Editing a minibinder against a Paenibacillus TetR-like protein

The target was a TetR-like C-terminal domain-containing protein from Paenibacillus.

Target sequence: MNRQTFYYHFQDIYDLLGWIYITEALGAIQNNKSYATWQQGLLIILEYVESNKALCMNTCRSLGKEHLEMFLNQVLFELLSNVINEVSDSRAISEKDKTFIVQFYSHAFAGTLLDWIEDGMKTPCEAIVNHIIRLMDGRFMDAVERFKN

Starting binder sequence: PKEEKKPAIAFLLASMKELIAKIIEIENKEDKTDEDEKRLEELFEELYRAAEEVEEAIEELER

In silico complex, binder last:
């Protein structure tokens, strides 16, 4: 009922911008959040940021950097939650531990993307995604296995 | 229908991003002129109007 009053929930223009980013990015990745497809979902997130390059870079250089960070963490959390839920045995690993794993990687991915944005997005999106994929090879399964009871 | 509202929302969101970009550009100026301040007022009014349209469109989808 009251979520339709989003205008009254924003404290400043960067809150509104963050909401717009989240809304558009979550829509864009909706079919690419599985263990088999998360790599494409991540690429879509980077491509979304690149398609909004001037605004994202200006946000990073202004008082809005915190809001950009929140956007990246939220979208990455959604992406990675779906992956971890898929690869985990929910009876063998607690929801608290799943959340910790997802949050840990979300922060790592978000920090990497923020650095990329601040440096002017000079590295091609595919190159960053490929580095992350190589780093994460087997790591989702390893993380879940380490936290199983 | 819902599909007609989705394209309208996407268009409005894109327009809002353009308005926000202009607002940020002016707000980052060190010495704003009176013309800059007038432009900011106009941009905020346009942004708030677009936000109201998005809110209405979302309410109709949730019905």
């Amino acid at each position: 009922m009251n979520r339709q009053t989003f205008y009254y929930h924003f404290q400043d223009i960067y809150d509104l911008l963050g909401w717009i980013y989240i809304t558009e990015a979550l829509g864009a990745i909706q079919n690419n959040k599985s263990y088999a497809t998360w790599q494409q979902g991540l690429l879509i997130i980077l491509e979304y940021v690149e398609s909004n390059k001037a605004l994202c870079m200006n946000t990073c250089r202004s008082l809005g950097k915190e809001h950009l960070e929140m956007f990246l963490n939220q979208v990455l959390f959604e992406l990675l939650s779906n992956v971890i839920n898929e690869v985990s045995d929910s009876r063998a690993i607690s929801e608290k531990d799943k959340t910790f794993i997802v949050q840990f990687y979300s922060h790592a991915f978000a920090g990497t993307l923020l650095d990329w944005i601040e440096d002017g997005m000079k590295t091609p999106c595919e190159a960053i995604v490929n580095h992350i994929i190589r780093l994460m090879d087997g790591r989702f399964m390893d993380a879940v296995e380490r936290f199983k009871n | 229908p819902k599909e007609e509202k989705k394209p309208a929302i996407a268009f409005l969101l894109a327009s809002m991003k353009e308005l926000i970009a202009k607002i940020i550009e002016i707000e980052n100026k060190e010495d704003k002129t009176d013309e800059d301040e007038k432009r900011l007022e106009e941009l905020f009014e346009e942004l708030y109007r677009a936000a109201e349209e998005v809110e209405e469109a979302i309410e109709e989808l949730e019905r």

All structures and outcomes described here were computed, not measured.

Should the binder carry I23A+E55R, its affinity was predicted to fall below that of the parent sequence, meaning the best design so far. In the binder's first helix, I23 had rested against target I13, which the shorter alanine hardly reached. In the second helix, E55 had grazed target F6, while arginine found no lasting partner. Lost hydrophobic contact may have outweighed a new salt bridge between binder E41 and target R3, but neither edit was tested alone. Both were dropped.

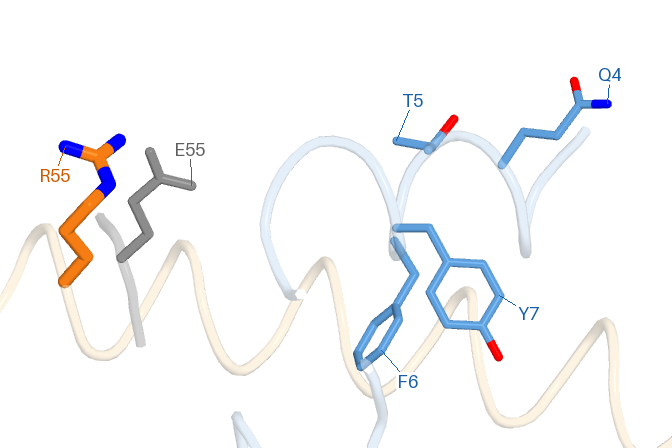
E55R near target Q4, T5, F6 and Y7, with the old side chain gray, the new one orange and target residues blue. Throughout, dashed lines are the polar contacts of just the one model drawn; only those that persist from model to model count as bonds in the text.

For the Y48W mutant, computed binding was about unchanged. Binder Y48, in the second helix, had leaned on target Y7. The larger tryptophan lay against target M1, T5 and H9 instead, and binder E27 gained a salt bridge to target R3. This looked like an even exchange of contacts, and the tyrosine stayed.

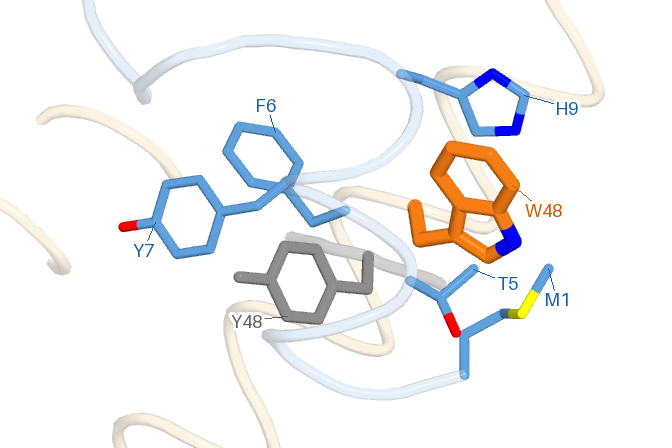
Y48W with target M1, T5, F6, Y7 and H9.

The L13K+A21N mutant was predicted to be better able to bind the target. Both edits lay in the first helix. Binder L13 had touched target I20 and E24; lysine kept these, reached target W19 and hydrogen-bonded to target T23. Lysine can suit such a mixed surface because its carbon chain covers nonpolar groups while its tip bonds to polar ones.

Binder A21 had only brushed target L55, whereas asparagine settled against it and hydrogen-bonded to target N58. Binder I24 also reached that N58, though binder I20 lost touch with target I13. Either edit could have supplied the gain, and the pair became the new parent sequence.

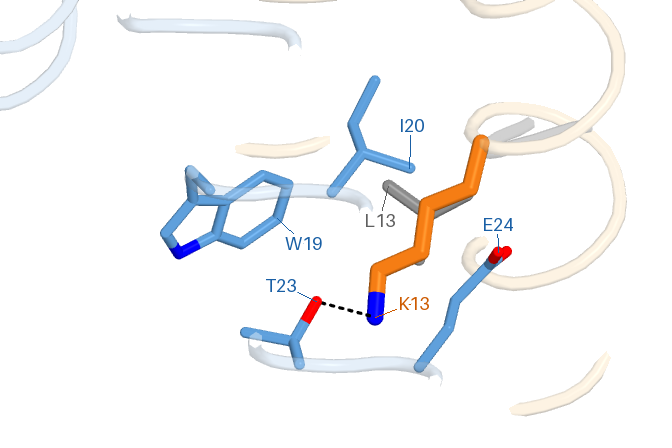
L13K with target W19, I20, T23 and E24.

With F44H+Y48L, predicted affinity held steady. In the second helix, binder F44 had covered target I13, while the more polar histidine only skimmed target I13 and Y7. Binder Y48 had no stable contact in this parent sequence, but leucine met target Y7, as did binder L47. Gains and losses may have cancelled, and neither edit was kept.

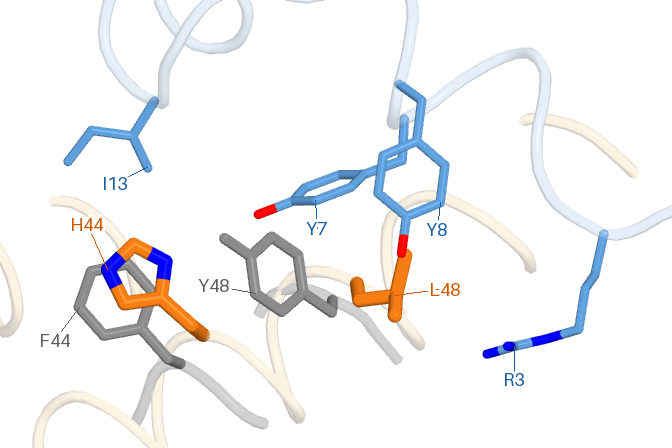
F44H+Y48L with target R3, Y7, Y8 and I13.

Computed binding for Y48F+E55Q also matched the parent sequence. These edits removed a hydroxyl and a negative charge from the second helix. Neither position engaged the target consistently before or after, which probably explains the indifference. The mutant was set aside.

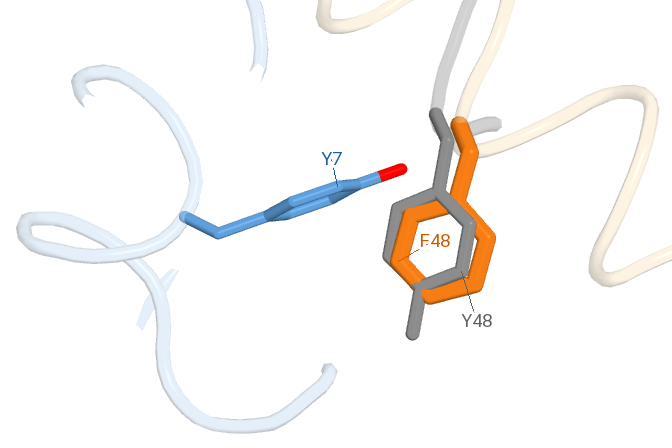
Y48F beside target Y7.

The K17Y mutant was predicted to be far less able to bind. Binder K17, in the first helix, had laid its carbon chain across target I20 and L55, formed a salt bridge with target E24 and hydrogen-bonded to target N52. With tyrosine there, the binder could not be placed on the target with confidence. A rigid, neutral ring cannot make that salt bridge and may have fitted poorly where a flexible chain had lain. The lysine was retained.

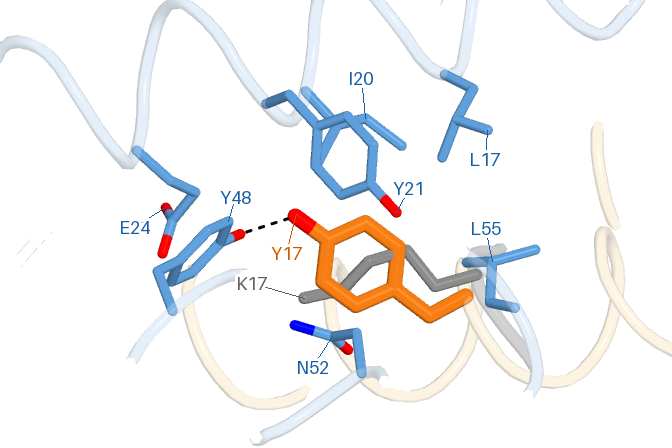
K17Y with target L17, I20, Y21, E24, Y48, N52 and L55.

Should the binder carry N21D+E62K, its affinity was expected to fall. Like asparagine, aspartate at binder position 21 touched target L55 and hydrogen-bonded to target N58, although binder I24 lost its contact with that N58. Position 62, near the end of the second helix, stayed clear of the target with either residue. A charge beside the target's leucine may have been costly, but the contacts gave no clear explanation. Both edits were discarded.

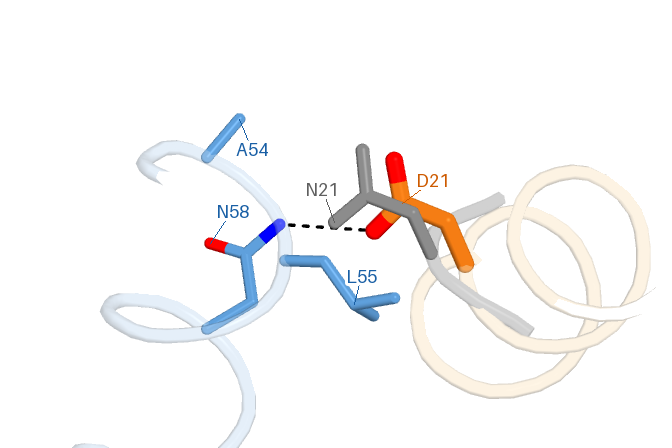
N21D with target A54, L55 and N58.

For I20M+I24V, computed binding was much weaker than for the parent sequence. Binder I20, in the first helix, had sat against target L16 and L17, and methionine extended to target I20 and L55 as well. Valine at binder position 24 kept isoleucine's contacts with target Y14 and N58, and binder N21 gained a hydrogen bond to the backbone of target L55. These contacts did not explain the loss, a reminder that touching more residues need not mean fitting better. Both isoleucines stayed.

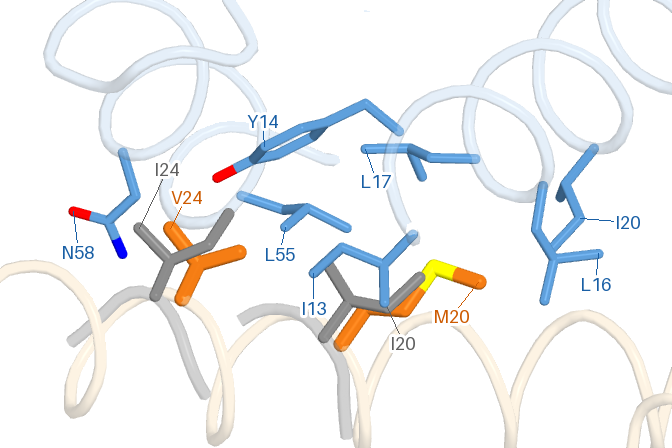
I20M+I24V with target I13, Y14, L16, L17, I20, L55 and N58.

The E56D mutant was predicted to bind about as well as the parent sequence. Binder E56, in the second helix, had no regular partner, while aspartate formed a salt bridge with target R3. Exposed charge pairs compete with water and often add little, as may have happened here. The edit was not adopted.

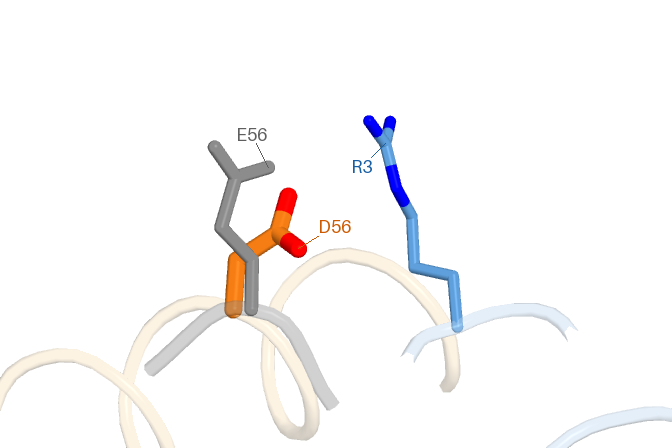
E56D beside target R3.

With I23V+E52S, affinity was again expected to hold steady. Valine at binder position 23 still reached target I13, so a slightly smaller branched side chain seemed adequate. Position 52, in the second helix, made no lasting contact as glutamate or serine, and neighboring binder A51 picked up target F10. The parent sequence was kept.

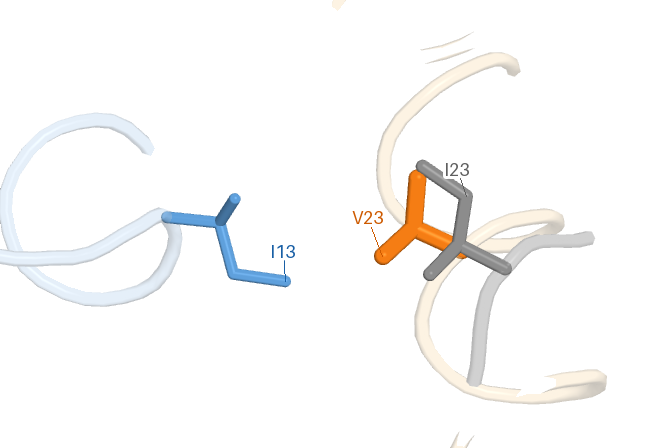
I23V beside target I13.

For K13Y+E55F, computed binding was essentially unchanged. Tyrosine at binder position 13 covered target W19, I20, T23 and E24 but lacked lysine's hydrogen bond to T23. Phenylalanine brought the previously unengaged binder position 55 against target F10, and binder Y48 met target R3. A neutral pair can mean either that both edits are harmless or that they offset each other. This pair was not carried forward.

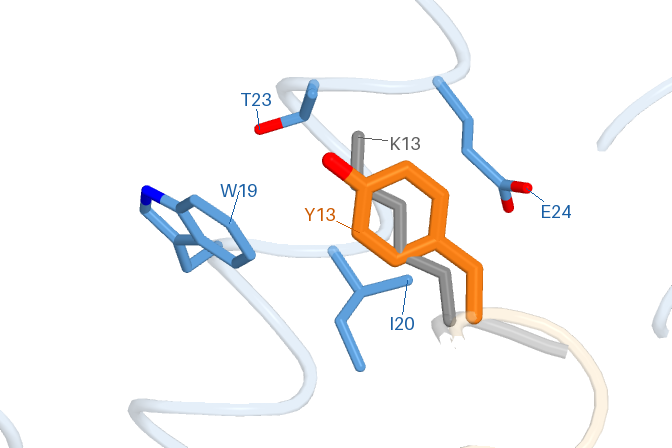
K13Y with target W19, I20, T23 and E24.

The E59A mutant was predicted to leave the binder just as able to bind. Neither glutamate nor alanine at this position, late in the second helix, held on to the target, so there was apparently little to gain or lose. The glutamate remained.

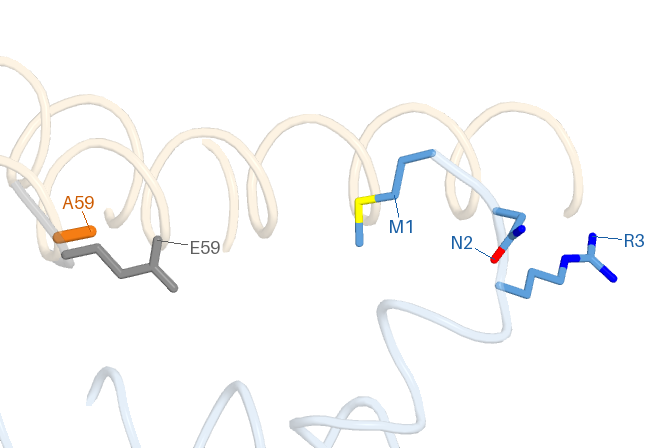
E59A with target M1, N2 and R3.

Should the binder carry E55F alone, its affinity was predicted to rise. Where glutamate had found no partner, phenylalanine nestled against target H9, F10 and W19, a cluster of rings well suited to a flat, nonpolar side chain. Binder Y48 also gained contact with target N2 and R3 and a hydrogen bond to target Y7. Since E55F helped by itself, K13Y had probably cancelled its benefit in the earlier pair. This mutant became the parent sequence.

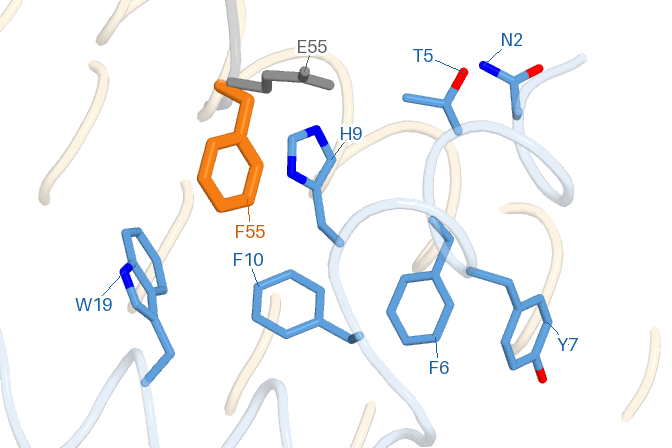
E55F with target N2, T5, F6, Y7, H9, F10 and W19.

For I20M+I23V, computed binding dropped sharply. Methionine at binder position 20 kept target L16 and L17 and added target I13, which valine at position 23 also still touched. Farther away, target N2 lost its contact with binder Y48 and a hydrogen bond with binder E52. I23V had been tolerated in another pair, whereas both mutants containing I20M fared very badly. Methionine was thus the likelier cause, though never tested alone; perhaps this spot needed isoleucine's compact, branched shape. Neither edit was kept.

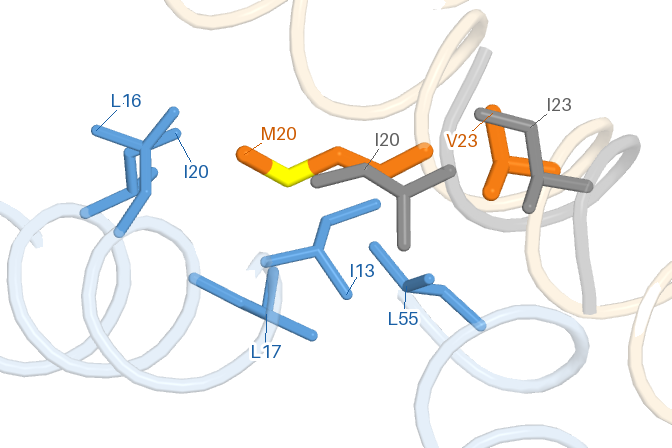
I20M+I23V with target I13, L16, L17, I20 and L55.

The L47V+A51V mutant was predicted to be better able to bind. These positions lay a turn apart in the second helix. Binder L47 had touched target I13 and L16, and the smaller valine met target F6 instead. Binder A51 had scarcely reached F6, while valine there fitted against target F6, F10 and L16. Shifting bulk from one turn to the next may have filled this hydrophobic patch more snugly, even though binder Y48 lost its hydrogen bond to target Y7. The edits were not separated, and together they entered the parent sequence.

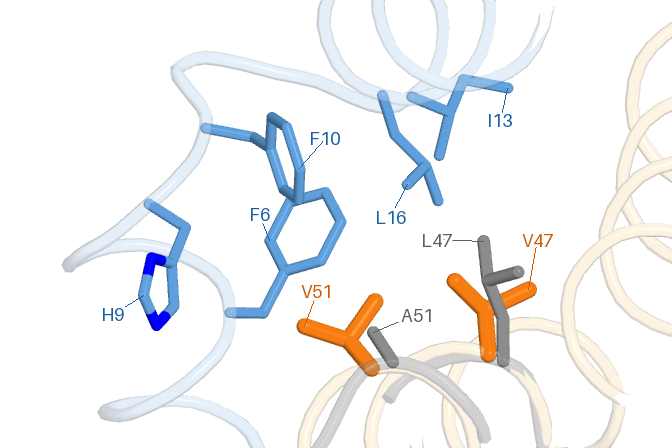
L47V+A51V with target F6, H9, F10, I13 and L16.

With E25V+N28L, predicted affinity held steady. Toward the end of the first helix, binder E25 had hydrogen-bonded to target N58, which valine only brushed. Binder N28 had lightly touched target N58, R61 and S62, and leucine pressed more closely against R61 and S62. The exchange of a polar bond for closer contact was not adopted.

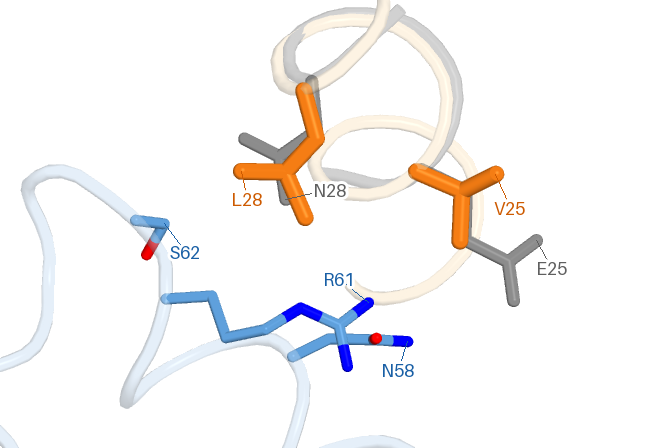
E25V+N28L with target N58, R61 and S62.

For N28L alone, computed binding was likewise about unchanged. Leucine lay against target N58, R61 and S62, but these polar residues probably offered little reward for a hydrophobic side chain. The similar result with and without E25V suggested that the hydrogen bond from binder E25 mattered little too. The parent sequence stood.

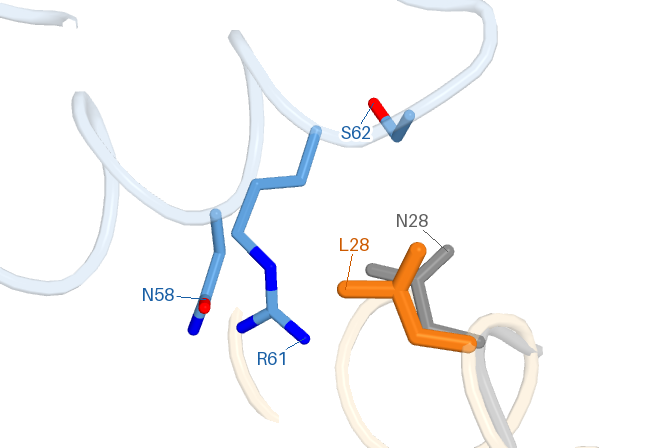
N28L with target N58, R61 and S62.

The best design overall carried L13K+A21N+L47V+A51V+E55F. It was predicted to bind far better than the starting binder, with a confidently modelled interface.

Final binder sequence: PKEEKKPAIAFLKASMKELINKIIEIENKEDKTDEDEKRLEELFEEVYRAVEEVFEAIEELER

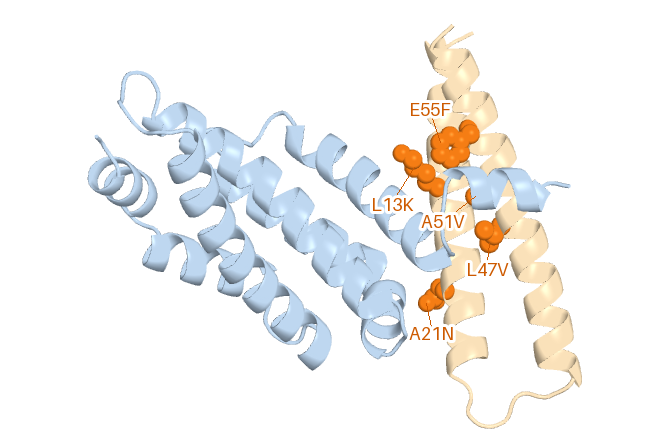
The whole final complex, with the target pale blue, the binder pale orange and side chains that differ from the start as orange spheres.

Against this target, the predictions favored a hydrophobic center bordered by well-placed polar groups. In the binder's first helix, M16, I20, I23 and I24 covered target I13, Y14, L16, L17 and I20, with isoleucine preferred at binder position 20 and valine tolerated at 23. Binder K17 supplied a long, positive side chain for target E24 and N52. Binder K13 and N21, favored as a pair, added hydrogen bonds to target T23 and N58.

In the second helix, the predictions favored an aromatic ring at position 55 for target H9, F10 and W19, and paired valines at 47 and 51 for the patch around target F6. Binder F44, V54 and I58 extended the nonpolar face, while position 48 accepted several large side chains in the earlier designs.

The predictions argued most strongly against tyrosine at binder position 17 and mutants with methionine at 20, and also against I23A+E55R, N21D+E62K and probably tyrosine at 13. Added salt bridges to target R3 and hydrophobic contact near target R61 and S62 brought no predicted gain.